The target is the Rap1a immunity protein domain-containing protein from Aestuariivirga.

Target sequence: MIRTSRLLSAALFALAGLAPLPASAGTVTGQQLLSLCTANMWGKGHATEAAECMGYVIGVSDTFNCIESDHGFTWDSGRGVSQPAMVASVVQWLQNHPEALQFEAHRVVGAALQAAFPCK

Starting antibody Fv, numbered sequentially along each chain: VH: EVQLVESGGGLVQPGGSLRLSCVASGFPFRVFNMNWVRQAPGKGLEWLSYINHNGDKIYYADSVKGRFTISRDNAKNSMYLQMNSLRAEDTAVYYCVRISFLLVSSGQFMLFDSWGQGTLVTVSS VL: DIVMTQSPLSLPVTPGEPASISCRSSQSLLSFGFDLLDWYLQKPGQSPQLLIYLASNRASGVPDRFSGSGSGTDFTLKISRVEAEDVGVYYCMQKYSGVTFGQGTRLEIK

Modelled complex:
Amino acid sequence: MIRTSRLLSAALFALAGLAPLPASAGTVTGQQLLSLCTANMWGKGHATEAAECMGYVIGVSDTFNCIESDHGFTWDSGRGVSQPAMVASVVQWLQNHPEALQFEAHRVVGAALQAAFPCK
Amino acid sequence: EVQLVESGGGLVQPGGSLRLSCVASGFPFRVFNMNWVRQAPGKGLEWLSYINHNGDKIYYADSVKGRFTISRDNAKNSMYLQMNSLRAEDTAVYYCVRISFLLVSSGQFMLFDSWGQGTLVTVSS
Amino acid sequence: DIVMTQSPLSLPVTPGEPASISCRSSQSLLSFGFDLLDWYLQKPGQSPQLLIYLASNRASGVPDRFSGSGSGTDFTLKISRVEAEDVGVYYCMQKYSGVTFGQGTRLEIK
Repeated sequence: MIRTSRLLSAALFALAGLAPLPASAGTVTGQQLLSLCTANMWGKGHATEAAECMGYVIGVSDTFNCIESDHGFTWDSGRGVSQPAMVASVVQWLQNHPEALQFEAHRVVGAALQAAFPCK
Repeated sequence: EVQLVESGGGLVQPGGSLRLSCVASGFPFRVFNMNWVRQAPGKGLEWLSYINHNGDKIYYADSVKGRFTISRDNAKNSMYLQMNSLRAEDTAVYYCVRISFLLVSSGQFMLFDSWGQGTLVTVSS
Repeated sequence: DIVMTQSPLSLPVTPGEPASISCRSSQSLLSFGFDLLDWYLQKPGQSPQLLIYLASNRASGVPDRFSGSGSGTDFTLKISRVEAEDVGVYYCMQKYSGVTFGQGTRLEIK
């Protein structure tokens, strides 16, 4: 019979090797966001990806405004900006700032909304 | 200015292979989704393949599925089409096409907003 | 597969006169109130260029003599007064499920 310590060590290494790397809580990257927001009709599940994109952008956009900043970003949330216009601004911003693909997506949303819909 | 320049076309025998290249400039290629479209001589346009900006979503027309492989190298601002098991009906001008998006309240809509000049592939004995 | 059928396939026109090109799809292209149909022009020796998107919207820089209409399965491109620069092949394109082009309509000056 294999010694209990070797079996425990193999099980621990196997569990550690099979466990996904710890994901940062709430860490969607700019690259992942761009993929969701530019999903197309050829792929199965594109409606799900488009909904995830819109939900992410709207969710982040609700956390800051002209009074309460988020990571130094503000935006004019009270001007009746449509949800699709917010998503379009995020896609356009990423396409003008390709270095931001590696950034946390919530910072991308902050920068994009501030650029497109600045406070007075 | 947006530029797309295809290359790698030429004469090839049936059953042969070719690799097409598209070199992009004037825009940040690595954040744009891309297509290949072809046009047989004196004929209409046929969409062939799509690749998204990071290459993790790829689709093919049924006419080329299993024979053609789209890929991209964002470090080189380049997209490729590997064409295997070529047939006479694959004779065409092959275009590299950039996709832009129009997002409206009910969904996402794409536009084929920039086309290269094309490269000719001739499949003949 | 969605089949796109254009008519006529050849359209000789006298300059200054109107032209009309029909495009029919084998199924409705209507999605959430938008018709997923675009029109392209390929001038002689050039790559295709976008003319009309979502059935009726002119692309940037397209003259107002071009107009698109129709919905569902039946679409029309109209040129109110054909000019010599309008010569080329016109394609409709569906983007409802994948992408399919019509056969093309060659517009020529007679």

All structures and outcomes here are computed predictions, with nothing measured in a lab.

Heavy P28, in CDR-H1, rests against target P98. What does heavy P28->L do to the starting design, the first baseline?

Prediction: The modelled interaction gets much weaker, and the baseline stays. The variant has no reliable pose from which to read contacts. Proline's ring may both shape the loop and fit compactly against the target's proline.

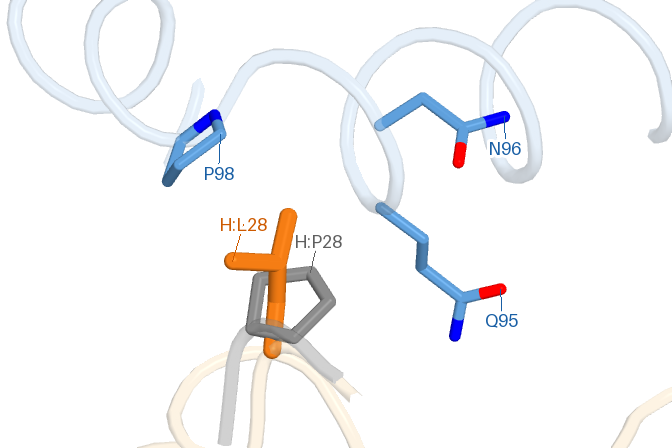
Heavy P28->L near target Q95, N96 and P98, with the old side chain gray, the new one orange and the target's residues blue. In every panel, a dashed line is a polar contact in that particular model; the text goes by what most predictions agree on, which may be fewer bonds.

Heavy Y50 in CDR-H2 and light V99 in CDR-L3 both lie against target W42. How does heavy Y50->L/light V99->F fare?

Prediction: Predicted binding is weaker, so neither mutation is kept. The pose is uncertain. Removing one aromatic ring and adding another may distort the seat for the tryptophan, though either mutation could be responsible.

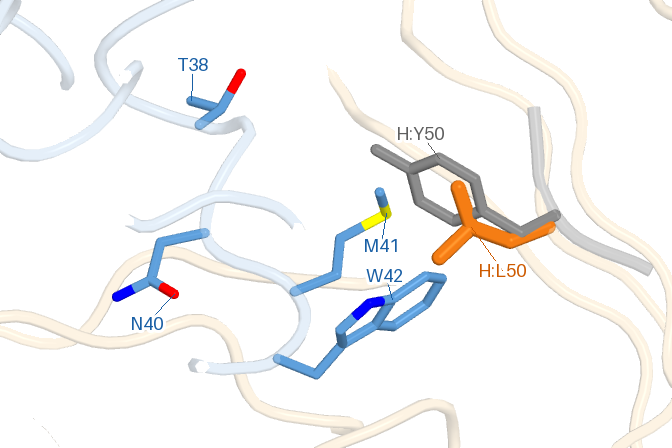
Heavy Y50->L with target T38, N40, M41 and W42.

Heavy I99, in CDR-H3, also touches target W42. What follows from heavy I99->M?

Prediction: Predicted binding is essentially unchanged, and isoleucine stays. Methionine only grazes target W42, and heavy H53 loses its packing against target Q31. Neither contact seems decisive here.

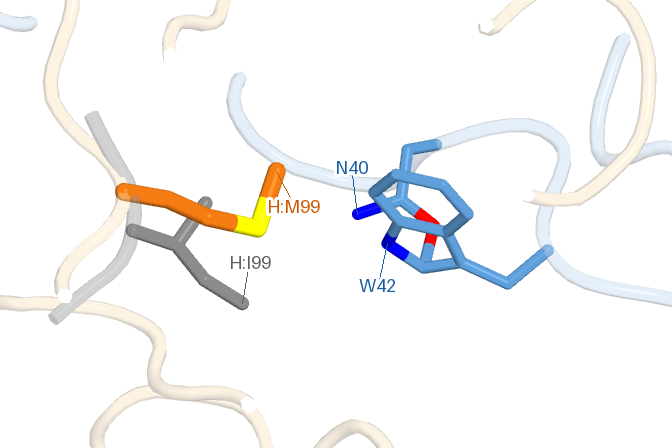
Heavy I99->M beside target N40 and W42.

What if heavy P28->M puts a flexible, unbranched chain in place of the ring that meets target P98?

Prediction: This variant is expected to be a weaker binder and is dropped. It cannot be placed on the target with confidence. Since leucine also loses ground, hydrophobicity alone probably cannot replace proline's shape or rigidity.

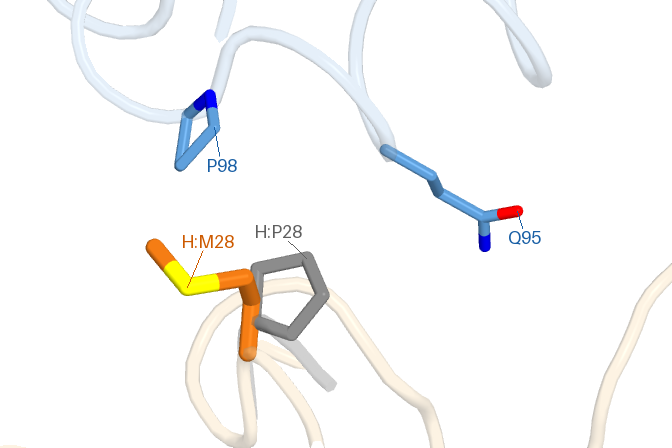
Heavy P28->M near target Q95 and P98.

Heavy V104, in CDR-H3, has no consistent contact with the target. What is the effect of heavy V104->M?

Prediction: The modelled interaction stays about as strong, so valine remains. Methionine finds no lasting partner either, although heavy F101 now reaches target N40. The side chain probably lies outside the working interface.

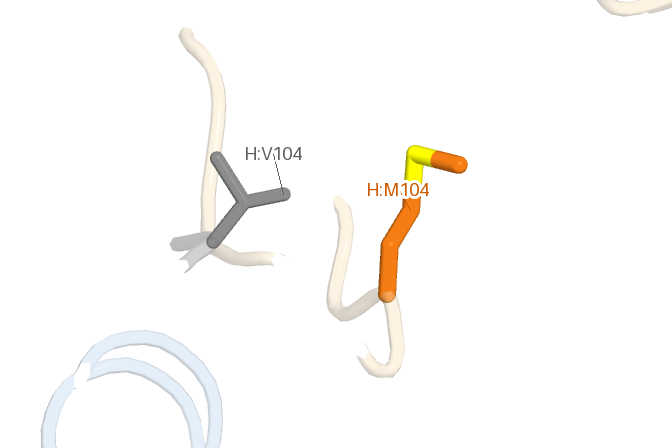
Heavy V104->M, with the old binder laid onto the new pose and no target residue close enough to draw.

Heavy M110, in CDR-H3, sits against target M41 and W42. How does heavy M110->P compare?

Prediction: Predicted binding is stronger, and this variant becomes the baseline. Proline keeps the contact with target M41 but gives up W42, so contacts do not explain the gain. Its restricted backbone may help hold the loop in a suitable shape.

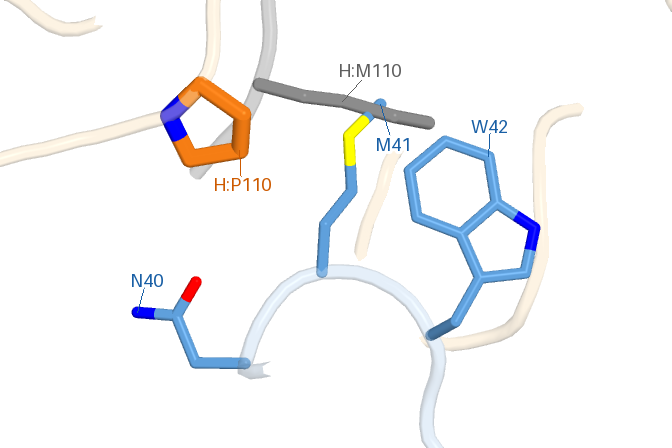
Heavy M110->P with target N40, M41 and W42.

Heavy N54 in CDR-H2 touches target Q31, while light V99 touches target W42. What comes of heavy N54->Q/light V99->R?

Prediction: Predicted binding is sharply reduced, and the pair is discarded. No dependable pose emerges. A long, charged arginine may suit the tryptophan's surroundings poorly, but its effect cannot be separated from that of the longer amide at heavy 54.

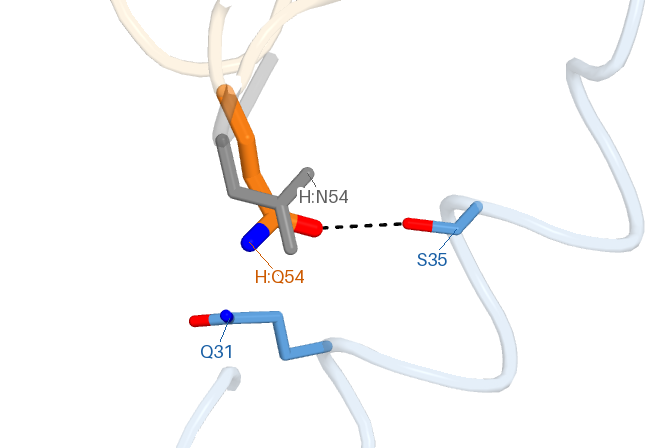
Heavy N54->Q near target Q31 and S35.

Heavy S105, in CDR-H3, lacks a regular partner on the target. What happens with heavy S105->E?

Prediction: The modelled interaction gets stronger, and the mutation joins heavy M110->P in the baseline. Glutamate only brushes target S82 and P84. Elsewhere, heavy Y50 and I99 gain packing against target M41, and heavy Q108 hydrogen bonds to the backbone of target C37. With no new salt bridge, the benefit may come from how the loop settles.

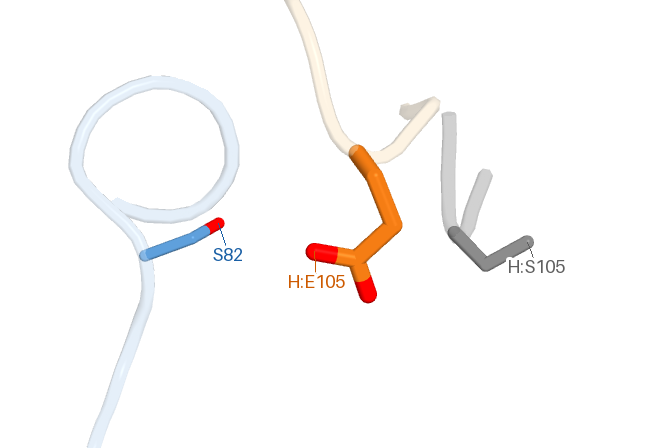
Heavy S105->E near target S82, with the old binder laid onto the new pose.

Heavy H53, in CDR-H2, leans on target Q31 and L34 and hydrogen bonds to the backbone and side chain of target S35. What does heavy H53->N change?

Prediction: Predicted binding is reduced, so histidine stays. Asparagine hydrogen bonds to target Q31 and S35, but loses the packing and the backbone bond. This helical patch seems to prefer a ring that covers surface while also offering polar atoms.

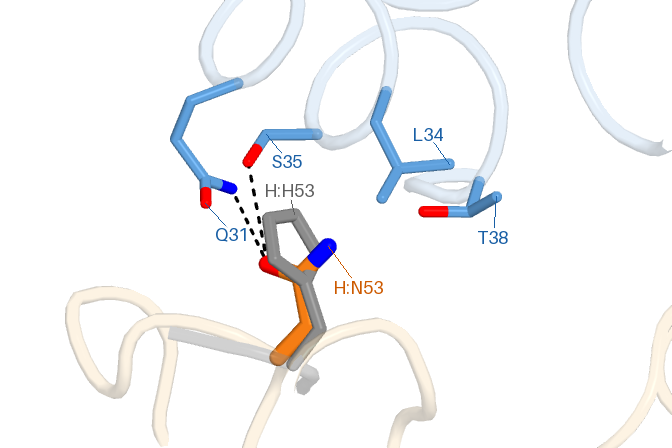
Heavy H53->N with target Q31, L34, S35 and T38.

Heavy R30, in CDR-H1, lies against target P98 and hydrogen bonds to its backbone. Light Y96, in CDR-L3, shares a backbone-to-backbone hydrogen bond with target G43. How does heavy R30->G/light Y96->F turn out?

Prediction: The variant is expected to be a weaker binder, and the baseline holds. Glycine only skims target L101, phenylalanine makes slight contact with target M41, and heavy I99 loses its packing there. The missing hydrogen bonds are a plausible cause, though each mutation's share is unknown.

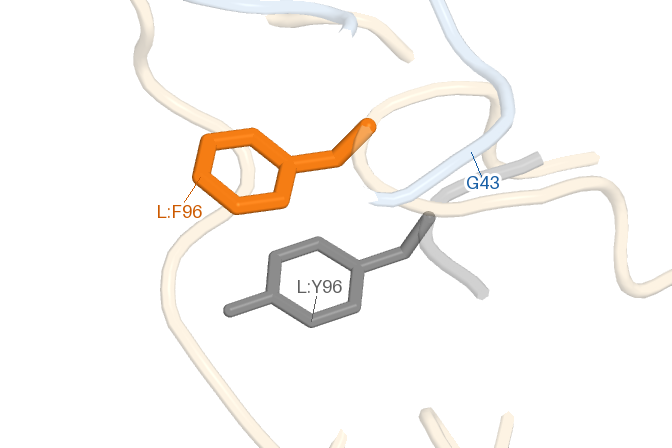
Light Y96->F beside target G43.

Heavy V31 nestles among target L34, Q95, P98 and L101, its backbone hydrogen bonded to Q95. What if it changes along with the arginine on target P98, in heavy R30->F/V31->L?

Prediction: Predicted binding is far weaker, and both mutations are dropped. The pose is too uncertain to interpret. Phenylalanine cannot supply arginine's side-chain hydrogen bonding, and leucine may crowd a snug site; either or both could matter.

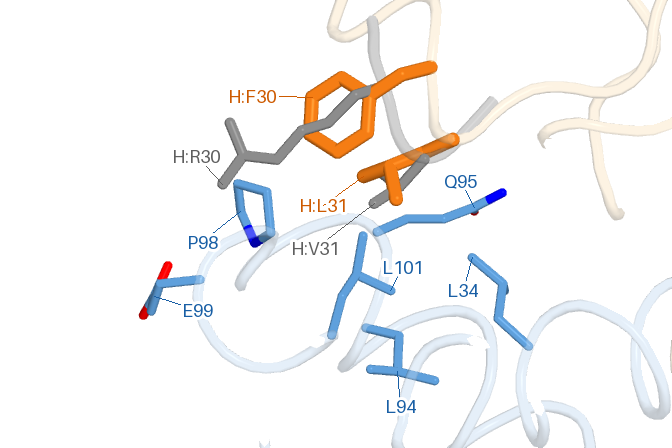
Heavy R30->F/V31->L with target L34, Q95, P98 and L101 among the residues drawn.

What does heavy V31->H do alone, in that niche among target L34, Q95, P98 and L101?

Prediction: The modelled interaction gets much weaker, leaving the baseline as it is. There is no trustworthy pose, but a larger, polar ring probably fits badly in this tight, mostly nonpolar space.

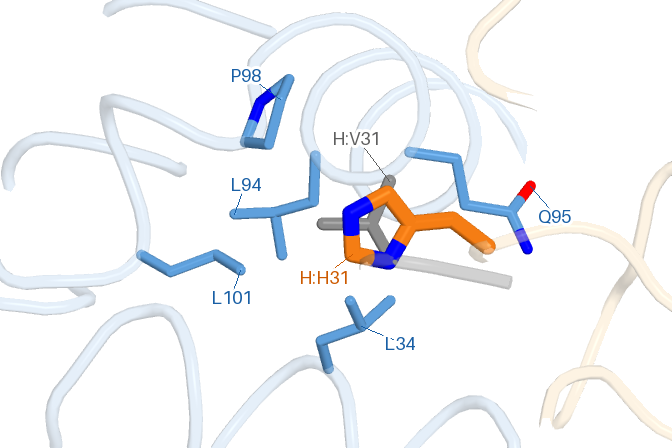
Heavy V31->H with target L34, L94, Q95, P98 and L101.

Heavy F109, in CDR-H3, has only a glancing contact with target N40. What is the result of adding a hydroxyl through heavy F109->Y?

Prediction: Predicted binding is weaker, so phenylalanine is retained. Tyrosine does pack against target M41, and the contacts offer no clear reason for the loss.

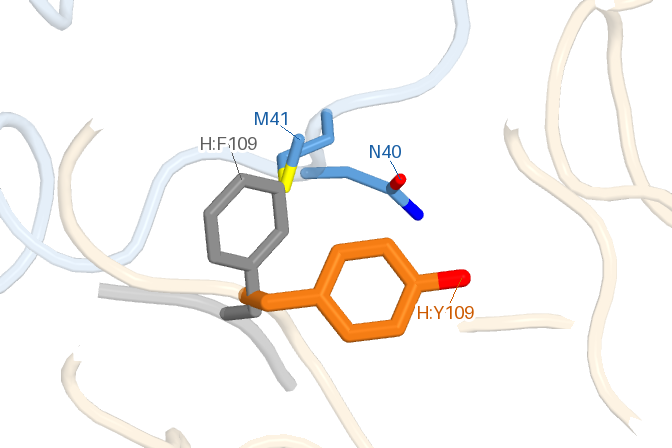
Heavy F109->Y near target N40 and M41.

Heavy V31 contacts target L34, Q95, P98 and L101, while heavy L103, in CDR-H3, rests on target A88. How does heavy V31->A/L103->Y compare with the baseline?

Prediction: Predicted binding is greatly improved, and both mutations enter the baseline. Alanine keeps only the packing and backbone hydrogen bond with target Q95. Tyrosine spreads across target C37, P84, V87, A88 and V91, and hydrogen bonds to the backbone of C37.

The pose also shifts. Heavy Y50 trades target M41 for N40, heavy F101 reaches target A39, and heavy Q108 bonds to that alanine's backbone. Heavy Y59 leaves target H46, and heavy I99 leaves target M41. Tyrosine's broad ring and polar tip seem well matched to a nonpolar helical surface bordered by accessible backbone. Still, alanine may allow the shift, and neither mutation is tested alone.

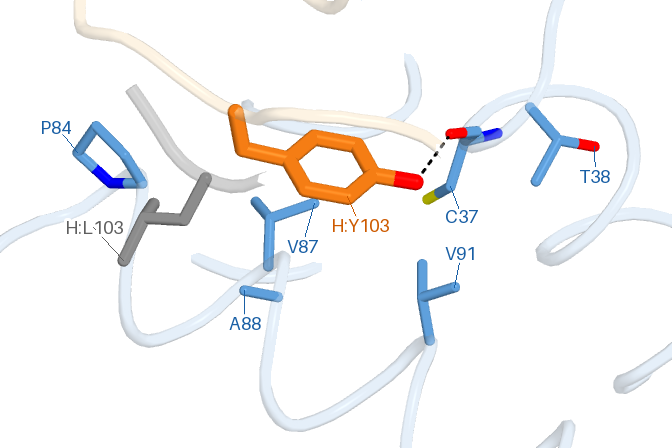
Heavy L103->Y with target C37, T38, P84, V87, A88 and V91, the old binder laid onto the new pose.

Heavy F32, in CDR-H1, lies against target Q95. What does the larger ring of heavy F32->W do?

Prediction: Predicted binding is about the same, and phenylalanine stays. Tryptophan also meets just target Q95, so its extra surface apparently goes unused.

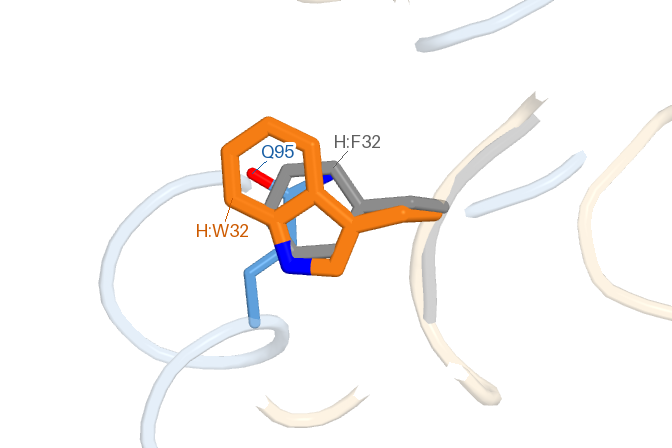
Heavy F32->W beside target Q95.

Heavy F101, in CDR-H3, covers target T38, A39 and N40. What follows from heavy F101->Y?

Prediction: The modelled interaction holds roughly steady, and the mutation is not adopted. Tyrosine still packs against target T38, and both it and heavy Q108 gain hydrogen bonds to that residue's backbone. The packing lost at target A39 and N40 may offset these gains.

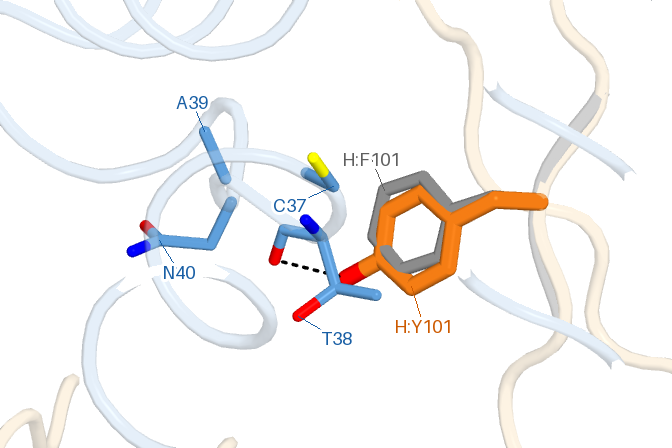
Heavy F101->Y with target C37, T38, A39 and N40.

Light G98, in CDR-L3, scarcely reaches target W42. What is the effect of light G98->P?

Prediction: Predicted binding is effectively unchanged, so glycine remains. Proline settles against target W42 while heavy F112 loses its contact there, suggesting that one partner simply replaces another.

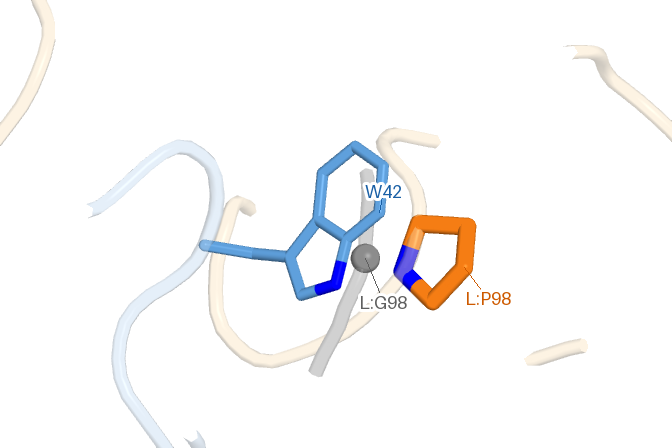
Light G98->P beside target W42.

The best design overall carries heavy V31->A/L103->Y/S105->E/M110->P. Its interface is modelled with confidence, and it is expected to be a much stronger binder than the starting design.

Final sequence: VH: EVQLVESGGGLVQPGGSLRLSCVASGFPFRAFNMNWVRQAPGKGLEWLSYINHNGDKIYYADSVKGRFTISRDNAKNSMYLQMNSLRAEDTAVYYCVRISFLYVESGQFPLFDSWGQGTLVTVSS VL: DIVMTQSPLSLPVTPGEPASISCRSSQSLLSFGFDLLDWYLQKPGQSPQLLIYLASNRASGVPDRFSGSGSGTDFTLKISRVEAEDVGVYYCMQKYSGVTFGQGTRLEIK

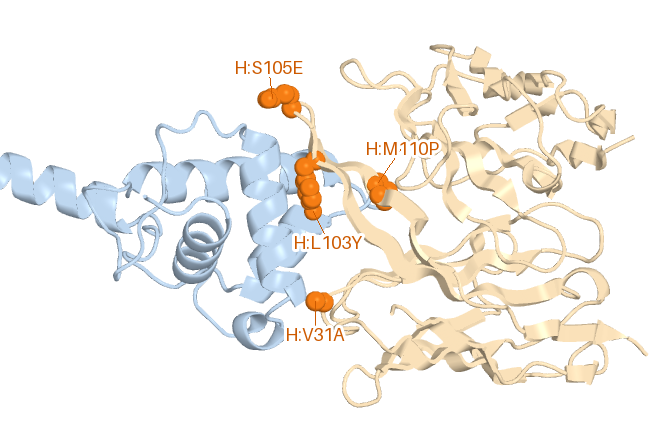
The whole final complex, with the target pale blue, the binder pale orange and the side chains that differ from the start as orange spheres.

Against this target, the predictions favor an interface carried mainly by the heavy chain. The largest gain pairs a small alanine at heavy 31, beside target Q95, with a tyrosine at heavy 103 that covers the helical patch from target P84 to V91 and bonds to the C37 backbone. CDR-H3 also benefits from glutamate at 105 and proline at 110, perhaps through loop shape, while heavy F101 and Q108 engage the stretch around target T38.

They also favor keeping heavy P28 and R30 against target P98, the polar ring of heavy H53 at target L34 and S35, and the aromatic heavy Y50 and compact light V99 around target W42, although R30, Y50 and V99 are changed only in pairs. The hydrogen bonds from heavy N33 to target T38 and the salt bridge from heavy K57 to target E49 persist but are untested.

The changes to avoid are longer aliphatic chains at heavy 28, side chains larger than valine at heavy 31, asparagine at heavy 53, tyrosine at heavy 109 and, less certainly, bulky residues at light 99. A bigger ring or a new contact brings little predicted benefit when it reaches nothing new or displaces an existing contact.